# Tuning a minibinder against a PA2169 family helical bundle

The target was a PA2169 family four-helix-bundle protein from the Chryseobacterium group, or possibly one domain of it. Its binding site was a largely helical surface, with exposed hydrophobic side chains flanked by polar ones.

Target sequence: MENNKTVDVLNNLLQITNDRLEGFKNVDAKMISSYPKLRDEYDHGVIQSNRFRTELSTLITEKGGDPNDTATVAGGLHRTWIDVKNSLSFDKGEVTLENVLFGEGAAIKAFEKALDSGDLCPESSKVVQDQLHELKASYRKFESLEENNETE

The starting 72-residue minibinder: SRHEEKYQEFLKMVREGKSIKELVKFVGDNLQKYLLENAGTVTLENPDDREFIKFFLSSAAILRELIRRAKQ

This is the structural model for those sequences.
């Protein structure tokens, strides 16, 4: 009973992490091959997202919950927006970076909200804090790639 | 609703001949703001969320058509 709020928050983050993983996995392989530094960060994002899923699922199960791996409505809106932007036929690398930074920013805010909710137990809060730190580092790396691509 | 007002604002921009880039920025900024304010809590059970989804999907559909026509 004392774990219901923690499990609910962790499941929301697990769903967001699943959306993130699918976003990294579903990039156009031919397009991304033209941007090897971006591809490397996408590969890292896949590995990282899978680890986050495992960490969150473990916490949920330990607290008597059932991990929820369904897609979010927010993720569906984001994917629809990606389709609109991709149809503009601009520099596909630049559009891809914009889409990643949009999605990563939203994930960071969701993780910040989860930590600020007061609903995470100390163990879960520590795991989520470490994950948030990694998300912010990932965001800065993608941001750096955008700045370099724009000058080149 | 506030989202219907945003949709009417979008439609006005289209009628005034705003560029595709301006329209994309308007819709994208509104999506980003809404997702950040609601941080993954968007559900079909929430009436405000349903109204936002209606605004967004309707605007996105118009944008797709405008972009498609611009490529012809």
């Amino acid at each position: 009973m004392e774990n219901n709020k923690t499990v609910d928050v962790l499941n929301n983050l697990l769903q967001i992490t699943n959306d993130r993983l699918e976003g990294f996995k579903n990039v156009d392989a031919k397009m991304i091959s033209s941007y090897p530094k971006l591809r490397d960060e996408y590969d890292h994002g896949v590995i990282q997202s899978n680890r986050f899923r495992t960490e969150l699922s473990t916490l949920i199960t330990e607290k008597g919950g059932d991990p929820n791996d369904t897609a979010t409505v927010a993720g569906g809106l984001h994917r629809t927006w990606i389709d609109v932007k991709n149809s503009l036929s601009f520099d596909k690398g630049e559009v891809t970076l914009e889409n990643v930074l949009f999605g990563e920013g939203a994930a960071i805010k969701a993780f910040e909200k989860a930590l600020d909710s007061g609903d995470l137990c100390p163990e879960s809060s520590k795991v989520v804090q470490d994950q948030l730190h990694e998300l912010k580092a990932s965001y800065r790396k993608f941001e750096s790639l955008e700045e370099n691509n724009e000058t080149e | 609703s506030r989202h219907e007002e945003k949709y009417q604002e979008f439609l006005k921009m289209v009628r005034e001949g705003k560029s595709i880039k301006e329209l994309v920025k308007f819709v994208g900024d509104n999506l980003q703001k809404y997702l950040l304010e609601n941080a993954g809590t968007v559900t079909l059970e929430n009436p405000d969320d349903r109204e936002f989804i209606k605004f967004f999907l309707s605007s996105a559909a118009i944008l797709r058509e405008l972009i498609r026509r611009a490529k012809q």

The binder's second and third helices and their connecting loop lay across target V73, L77, W81, V84, L88 and F102. Nobody measured binding; all structures and effects here came from structure prediction. Each mutant was built on and compared with the reference, the best design up to that point.

## Mutant 1

The changes were I20→R, K21→H, Q32→M and L36→A, all in binder helix 2. I20 grazed target L88, K21 had no steady partner, Q32 touched F102, and L36 covered A106 and K109. Once these were introduced, predicted binding weakened. No reliable pose emerged, though shrinking L36 plausibly cost hydrophobic contact.

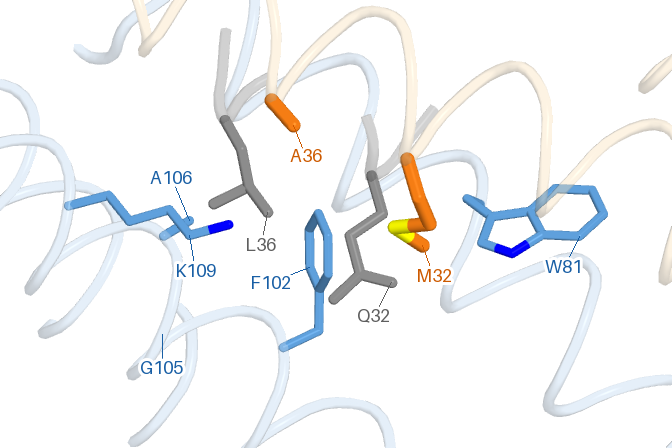
Q32→M and L36→A near target F102, A106 and K109, with old side chains gray, new ones orange and target residues blue. Dashes in these pictures mark polar contacts in a single prediction; only those that persist from model to model count as bonds in the text.

## Mutant 2

F56→L and L57→I altered helix 3, where F56 lay against target L77, T80 and W81, and L57 brushed T80. When they were modeled, the complex was strongly destabilized and its arrangement became uncertain. Leucine may have been too small to replace the ring.

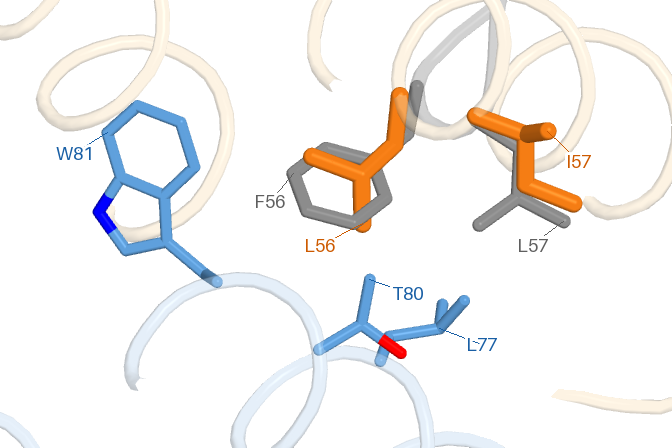
F56→L and L57→I beside target L77, T80 and W81.

## Mutant 3

V42→P and F52→I replaced residues resting on target V73 and L77, respectively. The predicted verdict was a major setback, with no dependable pose. A stiffer loop or the missing ring could have been responsible.

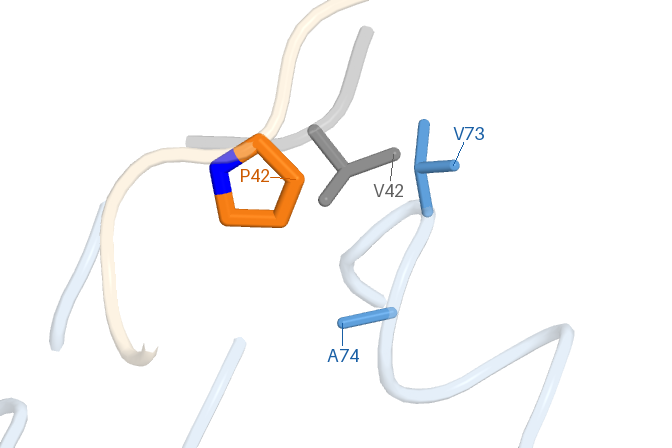
V42→P beside target V73 and A74.

## Mutant 4

Next came L31→M and V42→W. L31 touched target L77, W81 and F102, while V42 touched V73. With both acquired, the complex was expected to be less stable. The model could not place the binder confidently, leaving the cause open.

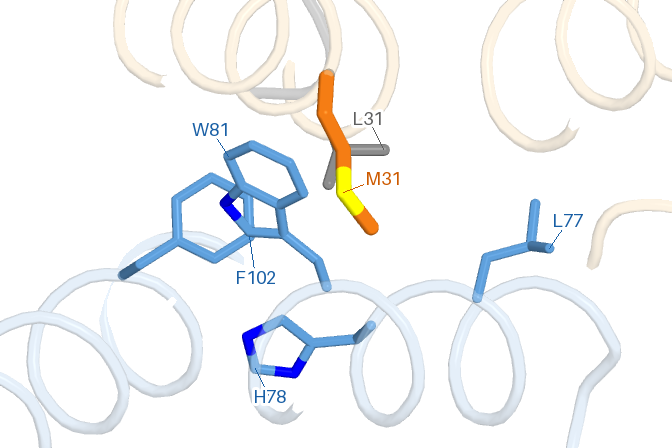
L31→M near target L77, H78, W81 and F102.

## Mutant 5

A39→Y and G40→S enlarged neighboring loop residues. A39 touched target K113, and G40 only skimmed N12. Once these went in, the design became a much tighter predicted binder and the new reference.

Y39 nestled against target I16, A74, G75 and A106, hydrogen bonding to D19 and the G75 backbone. S40 touched A110 and hydrogen bonded through its backbone to N12. The small target residues probably left room for a ring whose hydroxyl could reach polar partners. The gain came despite binder L31 losing target L77 and F102.

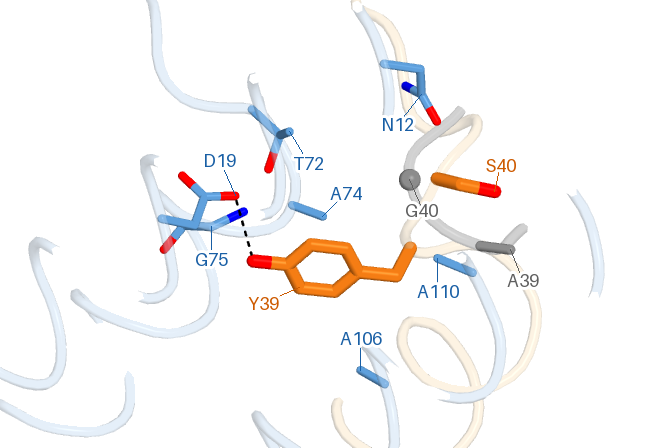
A39→Y and G40→S among target N12, D19, A74, G75, A106 and A110.

## Mutant 6

This combined H3→F, L31→F, L36→F and R64→K. H3 had no lasting target contact, L31 touched W81, L36 touched F102, A106 and K109, and R64 touched V84. When modeled, the complex was stabilized, and all four changes were carried forward.

F36 lay on target F102, G105 and A106, where a glycine could plausibly accommodate a flat ring. K64 kept V84, while F3 and F31 made no steady contact. Binder Q32 also gained a hydrogen bond to target W81, so credit could not be assigned.

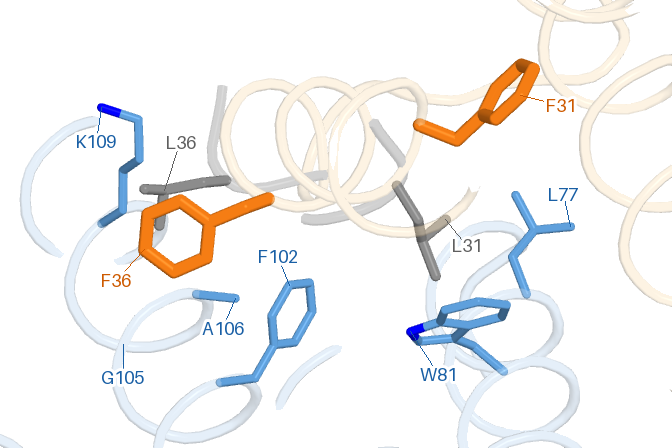
L36→F and L31→F near target L77, W81, F102, G105 and A106.

## Mutant 7

Q32→I and L35→W came together. Q32 hydrogen bonded to target W81 and touched F102; L35 sat among A74, L77, H78 and F102. In summary, the prediction was a setback.

I32 touched W81 and F102 but could not hydrogen bond. W35 bonded to the A74 backbone, yet binder Y39 lost its hold on target G75, suggesting that the bulky indole disturbed the loop.

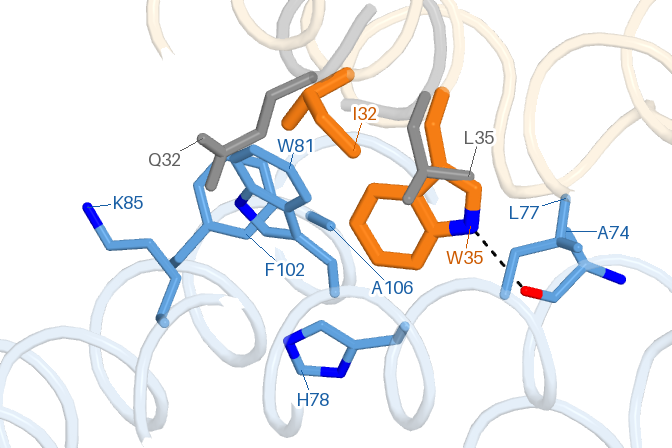
L35→W and Q32→I near target A74, H78, W81 and F102.

## Mutant 8

The changes were Y39→H, F52→L, I53→V and K71→Y. Y39 occupied the hollow by target D19, F52 and I53 touched L77, and K71 bonded to the S87 backbone. With these in place, the complex was expected to be far less stable. No trustworthy pose remained; histidine may have been too short to reproduce the tyrosine's bonds.

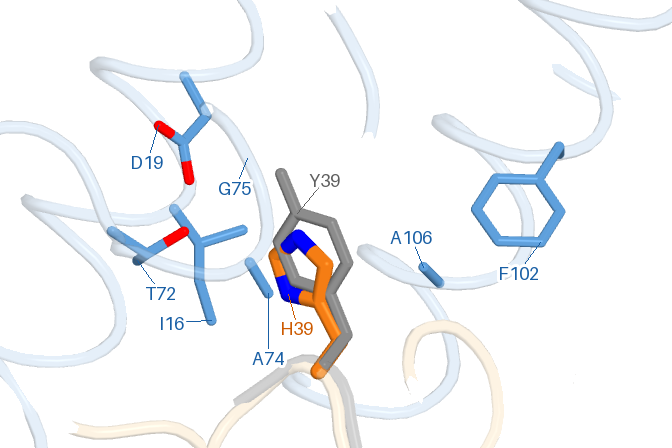
Y39→H near target I16, D19, A74 and G75.

## Mutant 9

This carried F36→R, E37→P, S40→A and L63→I. F36 covered target F102, G105 and A106, E37 grazed K109, S40 met N12 and A110, and L63 touched W81 and V84. Once changed, the design became a weaker predicted binder.

R36 kept only F102, and I63 merely brushed V84. P37 gained a backbone bond to K113, and A40 preserved the serine's contacts. Putting a charge on the nonpolar patch was one likely cost.

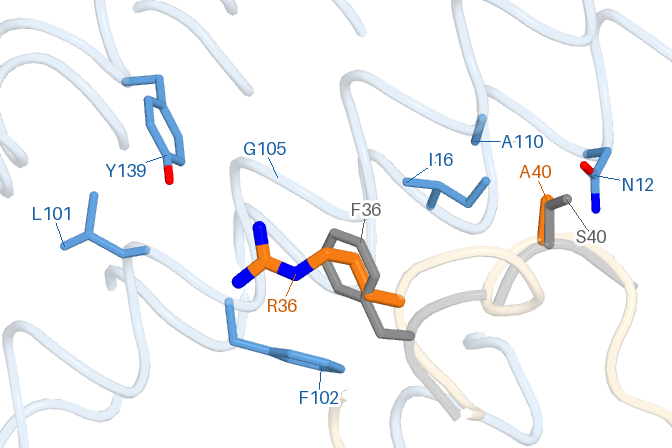
F36→R and S40→A near target N12, F102, G105 and A110.

## Mutant 10

Q32→L, Y39→V, T41→Y and A60→H were combined. Q32 bonded to target W81 and Y39 to D19 and G75, while T41 skimmed K113 and A60 skimmed T80 and V84. When modeled, the complex was badly destabilized, without a credible pose. Neither L32 nor V39 could supply side-chain hydrogen bonds, which probably contributed.

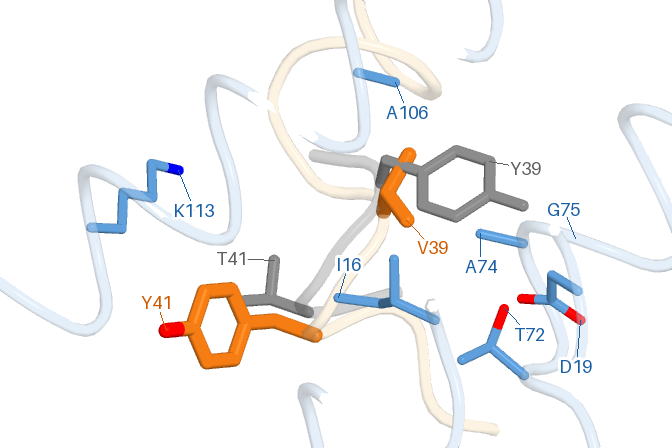
Y39→V and T41→Y near target D19, G75 and K113.

## Mutant 11

Here the changes were F36→I, S40→D, F52→W and L63→Y. F36 lay on the target's F102 patch, S40 on N12 and A110, F52 on L77, and L63 on W81 and V84. The computed result was a large setback. With no reliable pose, I could not single out a cause.

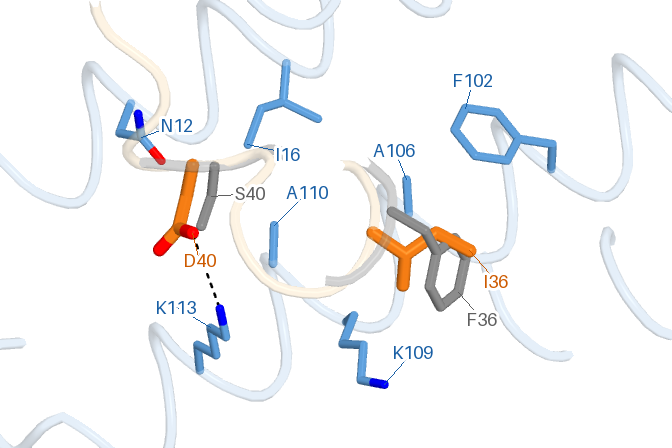
S40→D and F36→I near target N12, F102, A106 and A110.

## Mutant 12

E37→Q was paired with L63→I. E37 grazed target K109, and L63 touched W81 and V84. Given both, the complex was expected to be about as stable as before, and the reference stayed. Both new residues kept those contacts, suggesting tolerance for conservative swaps.

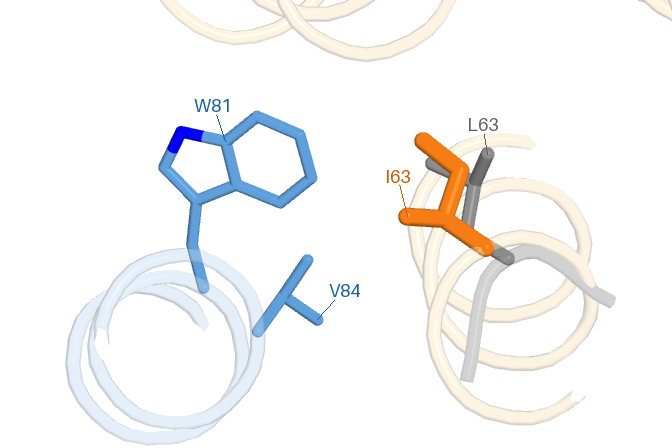
L63→I beside target W81 and V84.

## Mutant 13

This tested Y39→F, A60→P, L63→R and K71→L. Y39 bonded to target D19 and G75, A60 brushed T80 and V84, L63 touched W81 and V84, and K71 bonded to S87. Once these were introduced, predicted binding became far weaker, with no settled pose. The missing hydroxyl, a helix-breaking proline and a charge against hydrophobic residues were all plausible causes.

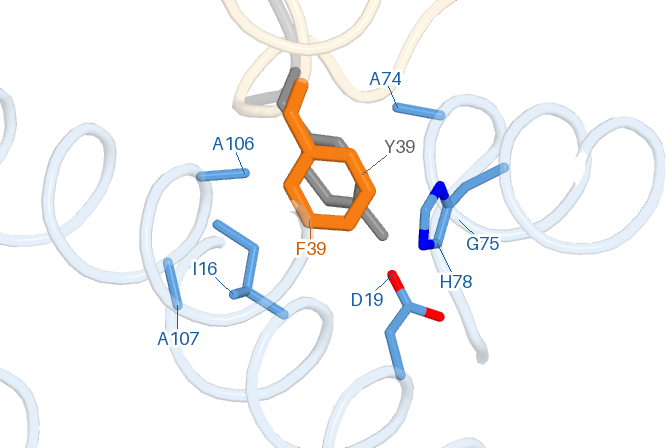
Y39→F near target I16, D19, A74 and G75.

## Mutant 14

F36→L and Y39→A restored starting residues, removing rings from the target's F102 patch and the hollow by D19. When they were modeled, the complex was strongly destabilized.

L36 still touched F102 and A106, but A39 reached only K113. Binder Q32 also lost its bond to target W81. Vacating the hollow was probably the main cost, mirroring mutant 5.

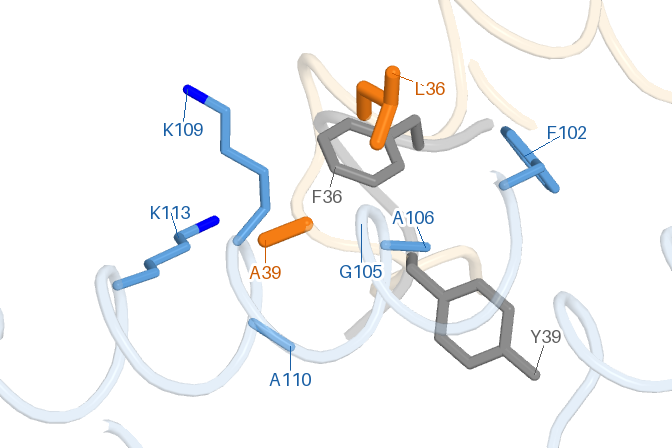
Y39→A and F36→L near target F102, A106 and K113, with the old binder laid onto the new pose.

## Mutant 15

E37→S, V42→Y, L63→V and I67→N spanned the interface. E37 grazed target K109, V42 touched V73, L63 touched W81 and V84, and I67 touched S87 and L88. Overall, this was a severe predicted setback, and the pose was uncertain. Smaller or polar residues may have left V84 and L88 poorly covered.

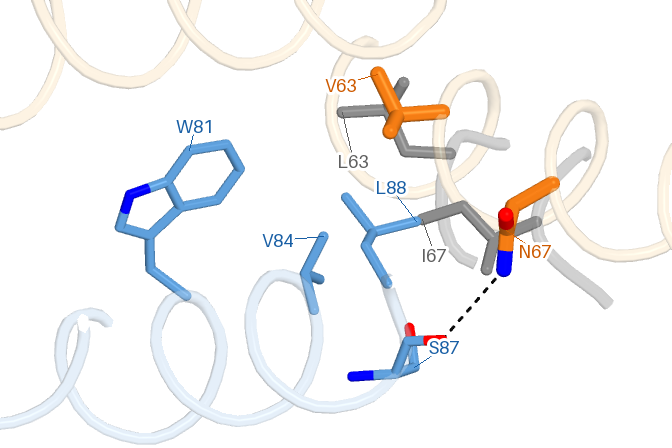
I67→N and L63→V near target W81, V84, S87 and L88.

## Mutant 16

The changes were S40→Q, A60→P, L63→Y and K64→R. S40 met target N12 and A110, while the other three touched or brushed V84. With these acquired, the complex was expected to be much less stable.

Q40 still reached N12 and A110, but P60, Y63 and R64 had no steady target contact. Proline likely distorted helix 3, although the bulky tyrosine could also have displaced it.

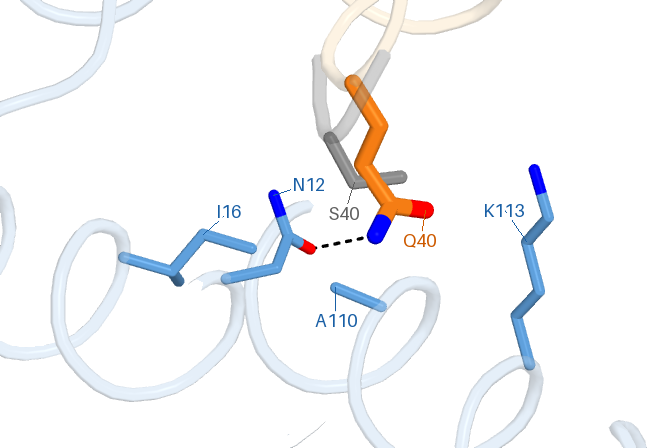
S40→Q near target N12, I16 and A110.

## Mutant 17

L57→P accompanied A60→H. L57 touched target L77 and T80, and A60 skimmed T80 and V84. Once both went in, the design became a far weaker predicted binder.

H60 bonded to T80 and packed against W81 and V84, and binder K64 formed a salt bridge with target D83. However, binder L35 and I53 lost L77, and P57 lost T80. Proline's disruption of the helix may have outweighed the new contacts.

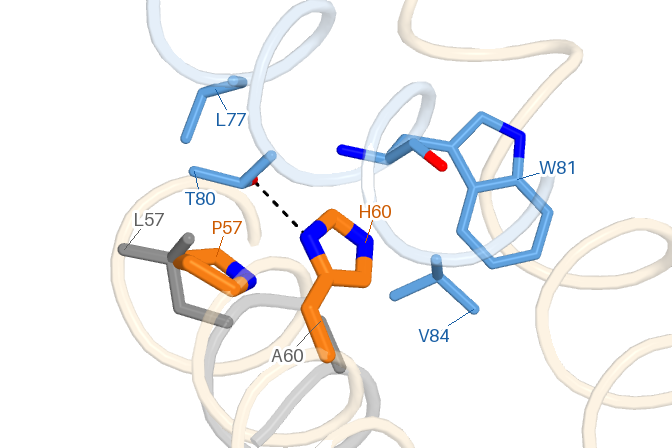
A60→H and L57→P beside target L77, T80, W81 and V84.

## Mutant 18

Q32→E was combined with A60→I. Q32 bonded to target W81 and touched F102, while A60 barely reached T80 and V84. When modeled, the complex was stabilized, making this the reference.

E32 kept those contacts and added a salt bridge to K85, and I60 packed on T80 and W81. Charge pairing and better filling probably offset contacts shed by binder L57, L63 and I67, though neither change was tested alone.

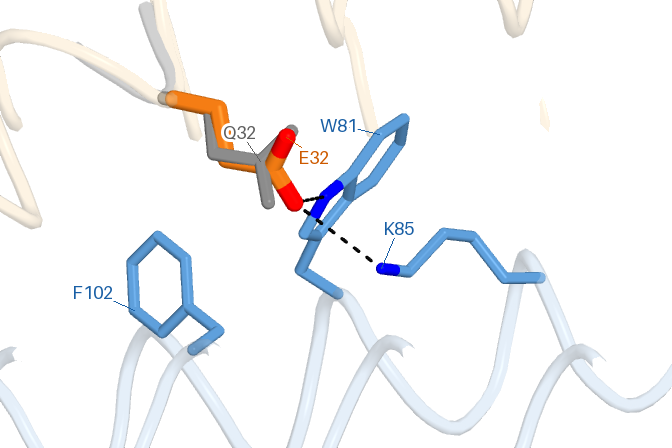
Q32→E beside target W81, K85 and F102.

## Mutant 19

This paired K21→M with S40→L. K21 had no steady target partner, and S40 met N12 and A110. The predicted verdict was a large setback.

M21 only grazed L88. L40 touched I16 and A110 but lost the backbone bond to N12, and binder V42 left target V73. The larger side chain may have shifted the loop.

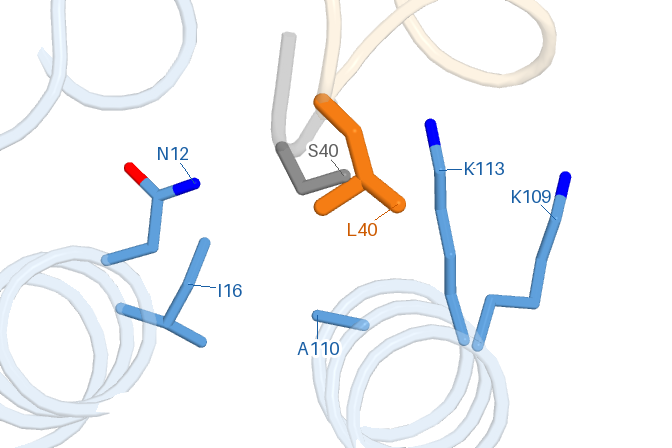
S40→L near target N12, I16 and A110.

## The resulting design

Mutant 18 was the best overall, with a confidently modeled interface and far better predicted binding than the start. It carried H3→F, L31→F, Q32→E, L36→F, A39→Y, G40→S, A60→I and R64→K.

Its sequence: SRFEEKYQEFLKMVREGKSIKELVKFVGDNFEKYLFENYSTVTLENPDDREFIKFFLSSIAILKELIRRAKQ

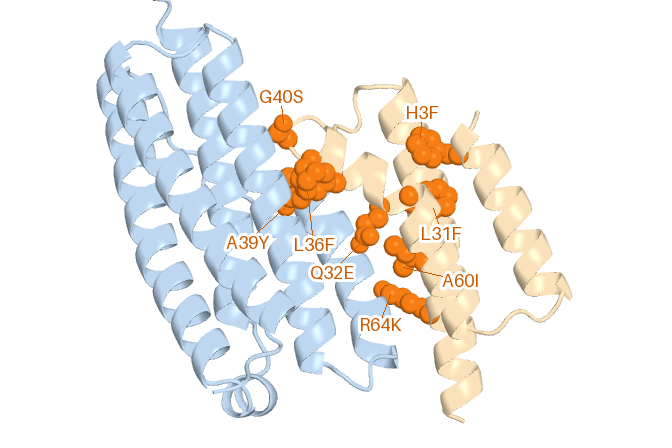
The whole complex, with the target pale blue, the binder pale orange and side chains differing from the start as orange spheres.

## What this target wanted

The predictions most clearly favored tyrosine at binder position 39, filling the hollow by target A74 and G75 and bonding to D19, with a small neighbor at 40 whose backbone could reach N12. On helix 2, they favored leucine at 35, phenylalanine at 36 over target G105, and glutamate at 32 beside W81 and K85. Binder V24, V27, I53, F56, L57, I60, L63 and I67 supplied hydrophobic cover along target L77, W81, V84 and L88.

The predictions argued against replacing Y39, enlarging positions 35, 40 or 42, shrinking F52 or F56, and putting proline in helix 3 or arginine on the nonpolar patches. Because the changes came in groups, these preferences remained inferences.